# Side-chain replacements in a minibinder against an archaeal phosphoesterase

The target was a phosphoesterase from Archaea.

Target sequence: MKIIAISDTHIKHGSILEQLPEELVVLLKEADMIIHAGDFVMKAAFDELAGLNRLEAVHGNMDEIKLKEILPERRVIEAEGVKIGIVHEAALSLQDTTGAWYLAKEMGVDVLVFGHIHKPVIERADMLLVCPGSPTFPRLSEPAAVELVIDGGKISGKVITLTGATCGAIESARSFYK

Starting binder: SLEEYIKRLENGTLMEQLRILAEMYLKQGKKNGVKFEDFKSNMIEFISKQFDEDEDKDFIKEFLDYLEKLQ

Co-folded model of the target and the binder:
Amino acid sequence: MKIIAISDTHIKHGSILEQLPEELVVLLKEADMIIHAGDFVMKAAFDELAGLNRLEAVHGNMDEIKLKEILPERRVIEAEGVKIGIVHEAALSLQDTTGAWYLAKEMGVDVLVFGHIHKPVIERADMLLVCPGSPTFPRLSEPAAVELVIDGGKISGKVITLTGATCGAIESARSFYK
Amino acid sequence: SLEEYIKRLENGTLMEQLRILAEMYLKQGKKNGVKFEDFKSNMIEFISKQFDEDEDKDFIKEFLDYLEKLQ
Repeated sequence: MKIIAISDTHIKHGSILEQLPEELVVLLKEADMIIHAGDFVMKAAFDELAGLNRLEAVHGNMDEIKLKEILPERRVIEAEGVKIGIVHEAALSLQDTTGAWYLAKEMGVDVLVFGHIHKPVIERADMLLVCPGSPTFPRLSEPAAVELVIDGGKISGKVITLTGATCGAIESARSFYK
Repeated sequence: SLEEYIKRLENGTLMEQLRILAEMYLKQGKKNGVKFEDFKSNMIEFISKQFDEDEDKDFIKEFLDYLEKLQ
């Protein structure tokens, strides 16, 4: 099973499918499932993704009231014997995933997918801790998503680095140093 | 040197990274006669692609206040 995880798309107007990198839209269509860890902003963006493929999602702090009313704060799903937790806020930063670890233990999951920090994280502890970053609104980061693969009851993940206008601090420095 | 900037960026928090980038951009812009107003506009556009004006309001304000100190 192949899952594409995204988060923090922050689409406040227009079509999310027109604003996502085309390469990501292809991956979302071809996946077995989409995970979105919150901060769509608009219900219309959620509706577009739900129309594209199977979507498992939670709401985030920036989501409009209509979304908060239909999406849970937390979700646990099971896929091919793997328990997958989804939550918007779990880690304080890239360097401090302790909160995510405790939350994953509390939820009893094999992987926790979370958002909010807008930078990609994959960390193996007792469980897999995953933040997909943002494909559209990264914070001094490359636009990103995460591919999760379940094979033989085991889960693995990799960061998908996407084409976009933003980059990390080092690449920004190279661009400014002229 | 660019290498010195990169070393500073590697160990920085997000705000520290933004401040280092702003100082670097200002220094390069001064060599090319870029006015402070244009520098500030360019830095505002730079962060608008990366930070949400509602979610990151206090963070953005802190950075903009820093930019004014560079004038």

All structures and effects on binding were computed by a predictive model rather than measured.

## Binder helix 2 and the acidic loop

Leu18Pro lowered the binder's predicted affinity, so the starting sequence remained the working design. In helix 2, Leu18 had rested against target Leu140; with proline, the binder could not be placed reliably. Proline lacks the amide hydrogen that a helix uses for hydrogen bonding, so it may have distorted the backbone.

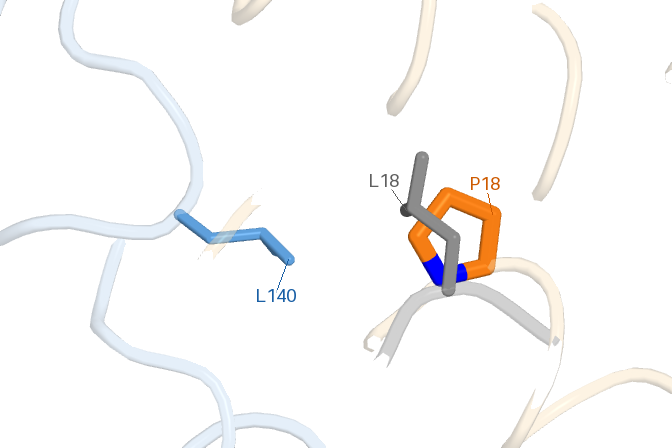
Leu18Pro overlaid on the earlier pose beside target Leu140, with the old side chain gray, the new one orange and the target blue. Here and below, any dashes link polar atoms that lie close in one sampled model; the text goes by what most predictions agree on, which may be fewer bonds.

According to the model, Leu21Ile/Lys49His likely diminished binding greatly. Binder Leu21 had nestled among target Leu140, Ala169, Ser172, Ala173 and Phe176, whereas Lys49 in helix 3 only grazed the target. No dependable complex emerged. Isoleucine branches closer to the backbone and may have fitted that niche poorly, although neither replacement was tested alone.

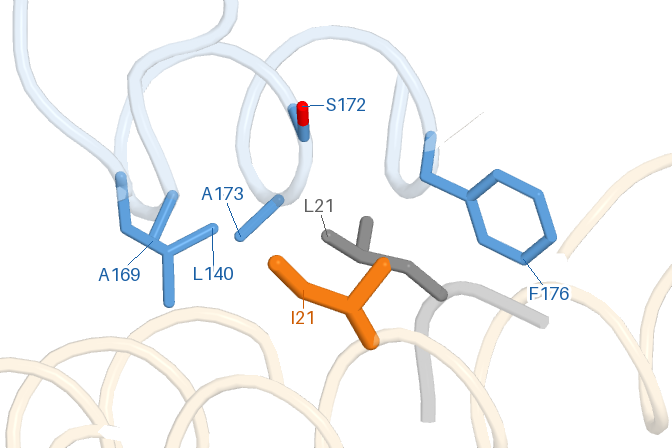
Leu21Ile among target Leu140, Ala169, Ser172, Ala173 and Phe176.

With Gln17Phe/Glu55His on the binder, predicted binding was far down against the working design. Gln17 in helix 2 had touched target Ala169. Glu55, in the acidic loop, had formed a salt bridge with target Arg139 and a hydrogen bond with Asn61, despite lying near the like-charged Asp39. Losing those bonds could have outweighed any relief from repulsion, but the new pose was too uncertain to tell.

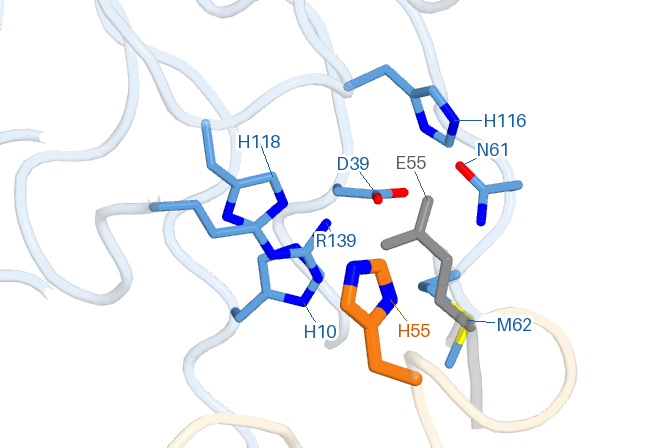
Glu55His near target Asp39, Asn61, Met62 and Arg139.

## Binder helix 1 and the target's C-terminal helix

Leu2Thr sharply lowered predicted affinity. Binder Leu2 had lain across target Ala173, Arg174 and Tyr177, and the threonine design had no trustworthy placement. A shorter, more polar side chain probably could not cover that patch, which suggested that this end of helix 1 helped anchor the binder.

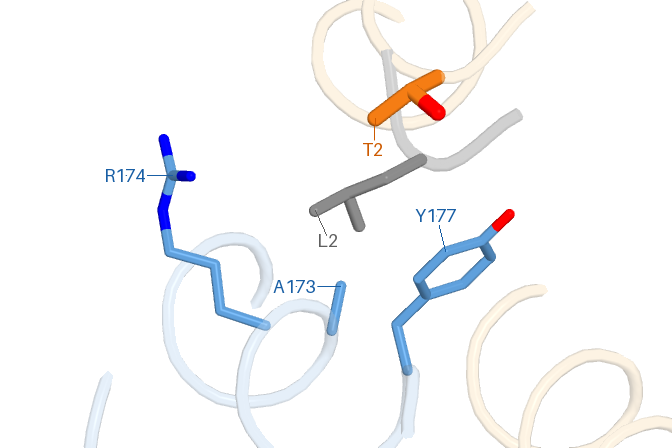
Leu2Thr overlaid on the earlier pose, with target Ala173, Arg174 and Tyr177.

The model indicated that Ile6Tyr/Glu55Phe likely weakened binding severely. Binder Ile6 had made an aliphatic contact with target Ile170, which a tyrosine ring might have crowded. Phenylalanine, meanwhile, could not reproduce the salt bridge from Glu55 to target Arg139. The docking became uncertain, and either replacement could have been responsible.

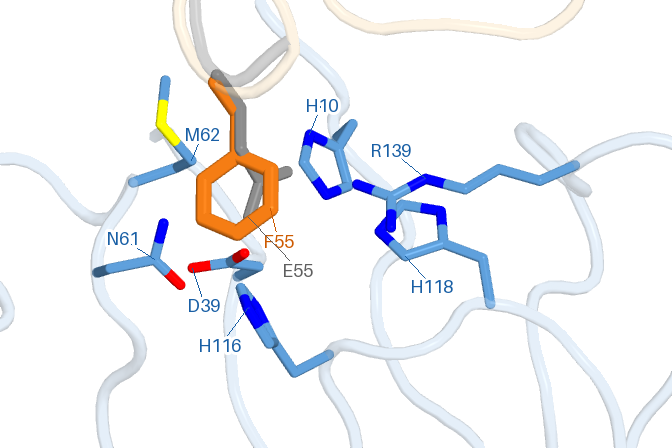
Glu55Phe overlaid on the earlier pose, near target Asp39, Asn61, Met62 and Arg139.

Ser1Ile/Ile6Trp left modelled binding far below that of the working design. Binder Ser1 had only brushed target Tyr177, so the likelier difficulty was fitting tryptophan where Ile6 had met target Ile170. Without a reliable pose or a single replacement at position 6, that remained an inference.

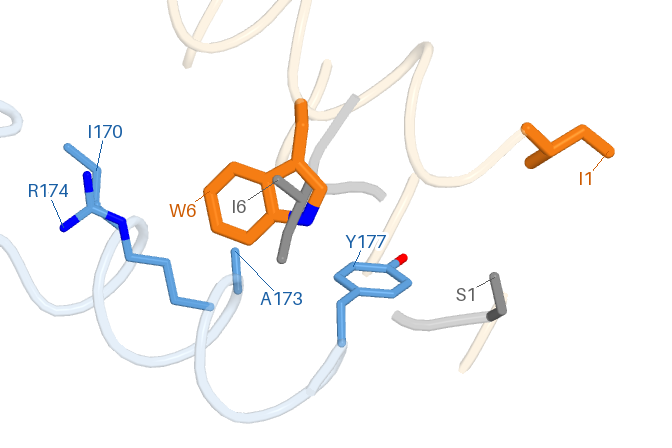
Ser1Ile and Ile6Trp with target Ile170, Ala173, Arg174 and Tyr177.

## The rim and the positions behind it

Val34Lys/Ile47Val raised predicted affinity, and this became the working design. Neither binder position, 34 in a loop or 47 in helix 3, touched the target consistently before or after. Elsewhere, binder Gln50 gained a hydrogen bond to the backbone of target Cys167, and binder Phe51 met target Leu140. Contacts from Gln17 to target Ala169 and from Gln50 to target Thr166 disappeared. The pair may have acted indirectly, by letting helix 3 settle differently.

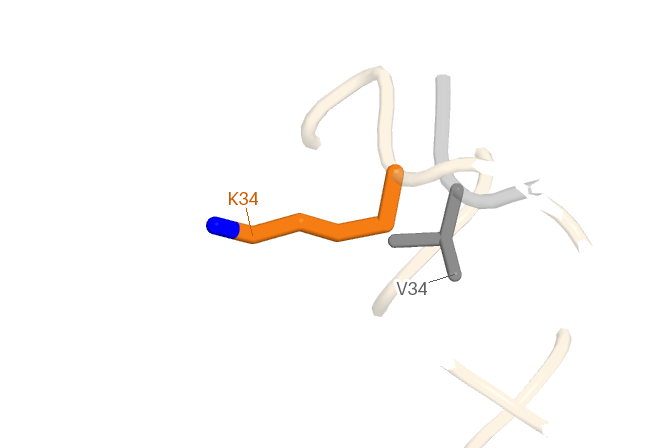
Val34Lys, with no target residue near enough to be drawn.

By the model's account, Tyr5Met likely diminished binding, and it was not kept. Binder Tyr5 in helix 1 had leaned against target Tyr177, while methionine found no lasting partner. Binder Gln50 also lost its bond to target Cys167 and returned to Thr166. A flat aromatic ring probably suited Tyr177 better than a flexible chain did.

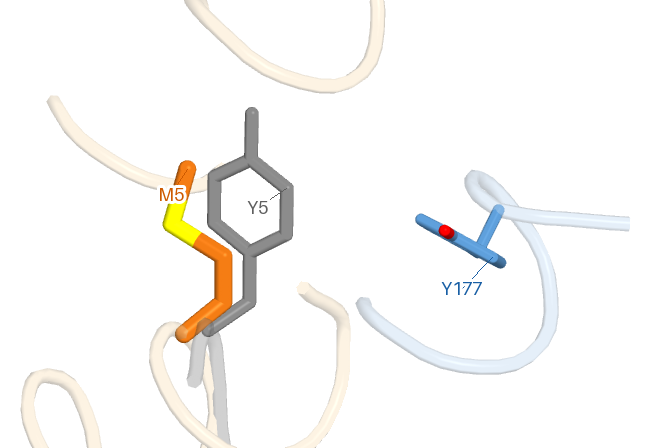
Tyr5Met beside target Tyr177.

With Thr13Asp/Gly29Ile/Ser48Gly, predicted binding was about level with the working design, which stayed unchanged. Binder positions 13, in a loop, and 29, in helix 2, had no persistent target contact in either form. Position 48 in helix 3 skimmed target Phe137 as either serine or glycine, consistent with a minor role.

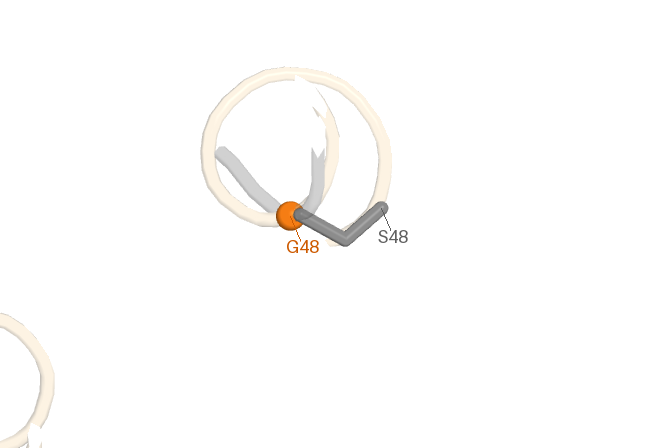
Ser48Gly, with no target residue within drawing distance.

## Binder helices 2 and 3

Met24Ala/Gly29Val/Gln50Arg increased computed affinity, and all three replacements were carried forward. Binder Gln50 had hydrogen-bonded to the backbone of target Leu140 and Cys167. Arg50 instead lay along target Pro138 and Arg139 and bonded to the backbone of Arg139 and Ser141, despite the nearby positive charge of target Arg174.

In helix 2, Ala24 gave up methionine's contact with target Tyr177 and scarcely reached Ala173, while Val29 made no steady contact. Binder Leu2, Leu14 and Leu21 also lost some packing. Arginine's reach and hydrogen-bond donors may have outweighed these losses, but its effect was not isolated.

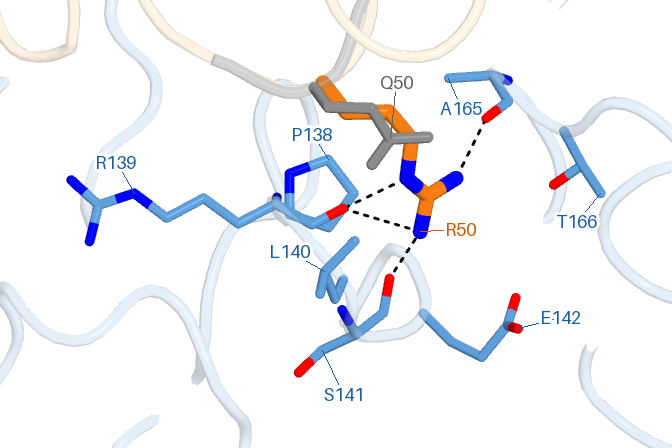
Gln50Arg near target Pro138, Arg139, Leu140, Ser141 and Thr166.

The prediction for Gln17Tyr/Leu18Tyr/Gln28Phe was that binding likely fell steeply. Binder Leu18 had contacted target Leu140, while Gln17 and Gln28 made only glancing contacts in the working design. Three added rings may have overcrowded helix 2, though the model found no credible arrangement in which to check this.

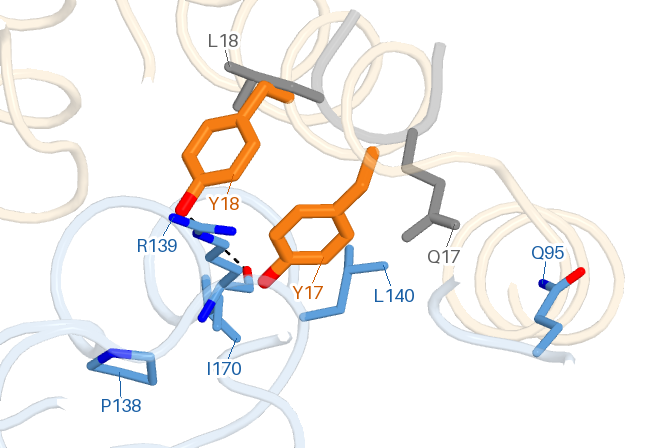
Gln17Tyr and Leu18Tyr with target Gln95, Pro138, Arg139, Leu140 and Ile170.

Ala24Met put predicted binding above that of the working design and was adopted. The restored methionine again reached target Ala173 and Tyr177, probably covering nonpolar surface that alanine had left open. Binder Leu9, Leu14 and Leu21 gained contacts with target Ile170, Arg139 and Ala169, respectively, although Arg50 lost its Pro138 contact and its recently formed hydrogen bonds. This reversal showed how an unfavorable replacement could travel within a favorable group.

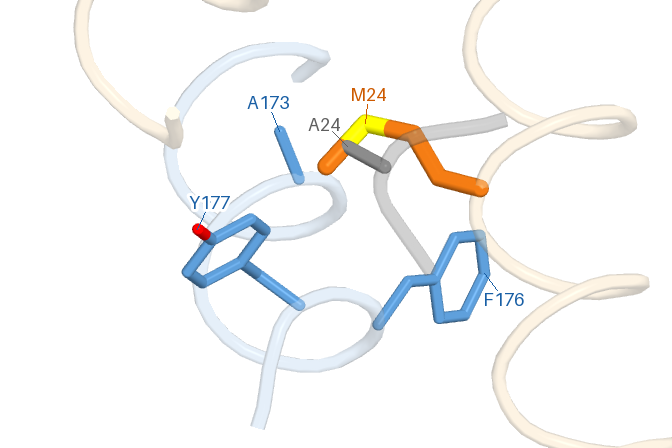
Ala24Met with target Ala173, Phe176 and Tyr177.

## Around target Arg139 and Leu140

Leu18Arg/Leu21Pro/Asp52Ser greatly reduced expected affinity. Both binder leucines had met target Leu140, and loop residue Asp52 had made a hydrogen bond to target His10 and a salt bridge with Lys12. The new complex was poorly defined. A charge at a nonpolar contact, a proline within a helix and a missing carboxylate were all plausible causes.

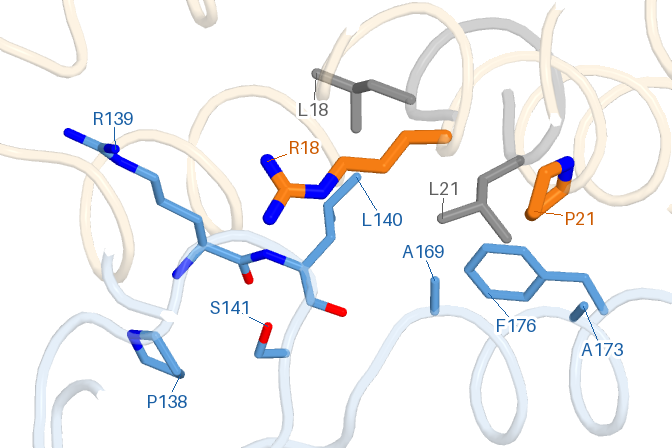
Leu18Arg and Leu21Pro overlaid on the earlier pose, near target Leu140, Ala169, Ala173 and Phe176.

From what the model said, Phe51Arg likely diminished binding by a wide margin. The binder's loop phenylalanine had sat against target Arg139 and Leu140, and no convincing pose survived its replacement. Arginine probably both removed useful nonpolar surface and brought a repelling charge toward Arg139.

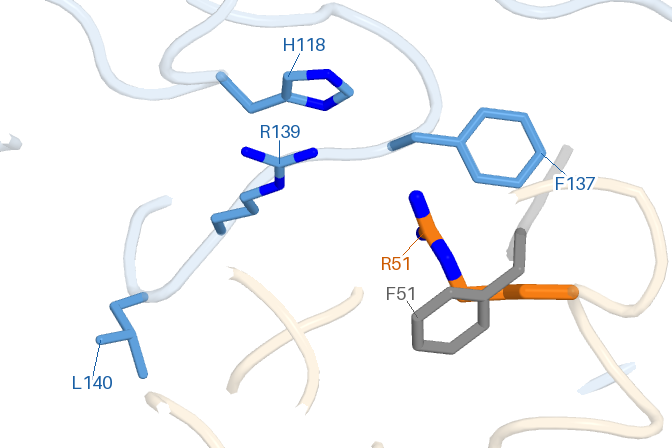
Phe51Arg with target His118, Phe137, Arg139 and Leu140.

With Gln28Trp/Arg50His, computed binding dropped far below the working design. Binder Gln28 had hydrogen-bonded to the backbone of target Ser175 and Phe176, whereas tryptophan only grazed Phe176 and Lys178. His50 remained well engaged, bonding to target Thr166 and the backbone of Leu140 and Cys167, though binder Leu14 lost contact with target Arg139. The loss at position 28 may have mattered more, but plentiful contacts did not prove histidine harmless.

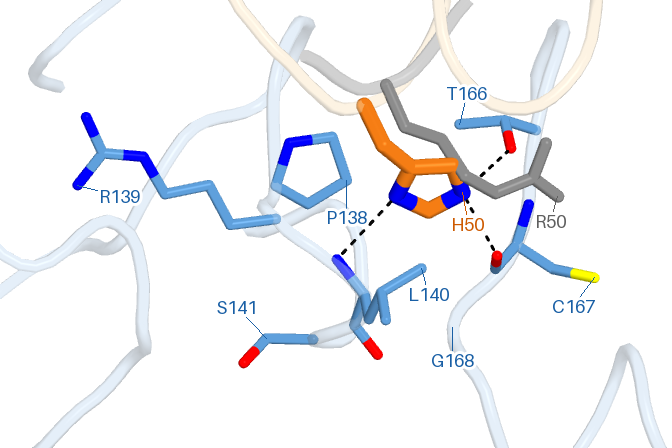
Arg50His near target Pro138, Arg139, Leu140, Thr166 and Cys167.

Arg50Tyr/Asp52Tyr cut predicted affinity heavily and was not retained. Binder Tyr50 lay against target Arg139 and Leu140 but lacked arginine's bond to the Cys167 backbone. Binder Tyr52 hardly reached target His10 and lost the salt bridge with Lys12. Contacts also shifted along helices 1 and 2. The rings apparently could not compensate for the polar interactions they displaced.

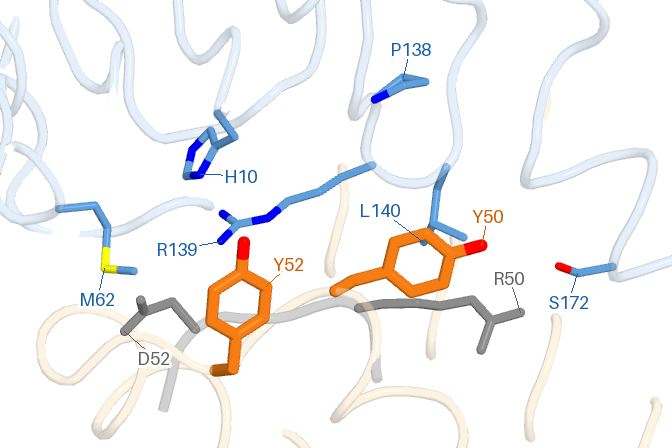
Arg50Tyr and Asp52Tyr near target His10, Arg139 and Leu140, with the old binder overlaid on the new pose.

## The whole interface

The best design overall carried Gly29Val/Val34Lys/Ile47Val/Gln50Arg and was predicted, with a confidently modelled interface, to bind far better than the start.

Final binder: SLEEYIKRLENGTLMEQLRILAEMYLKQVKKNGKKFEDFKSNMIEFVSKRFDEDEDKDFIKEFLDYLEKLQ

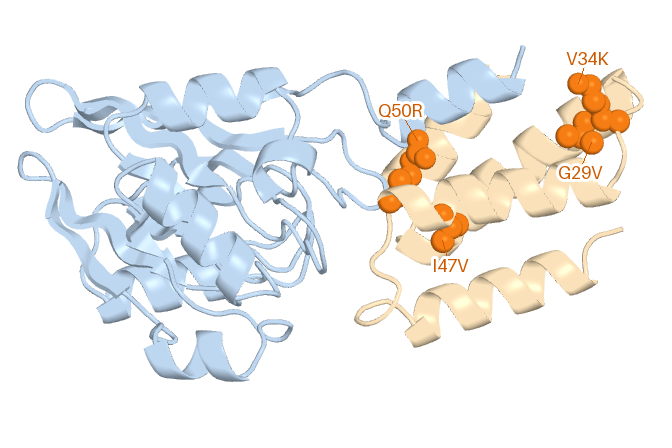
The final complex, with the target pale blue, the binder pale orange and side chains that differ from the start as orange spheres.

The predictions favored a nonpolar face against the target's C-terminal helix and Leu140. Single replacements supported leucine at binder positions 2 and 18, aromatic rings at 5 and 51, and methionine over alanine at 24. Ile6 and Leu21 were changed only in combinations, while Leu14, Tyr25 and Phe46 contributed contacts but went untested.

Around that face, the favored designs kept polar partners: binder Gln28 and Arg50 for the target backbone, Asp52 and Asp54 for target Lys12, and Glu55 and Asp56 for target Arg139. The retained replacements arrived in groups, so none earned individual credit. The predictions disfavored proline in helix 2, a short polar residue at position 2, positive charge at 51, and combinations that added bulky rings to the contact face or removed the loop's carboxylates.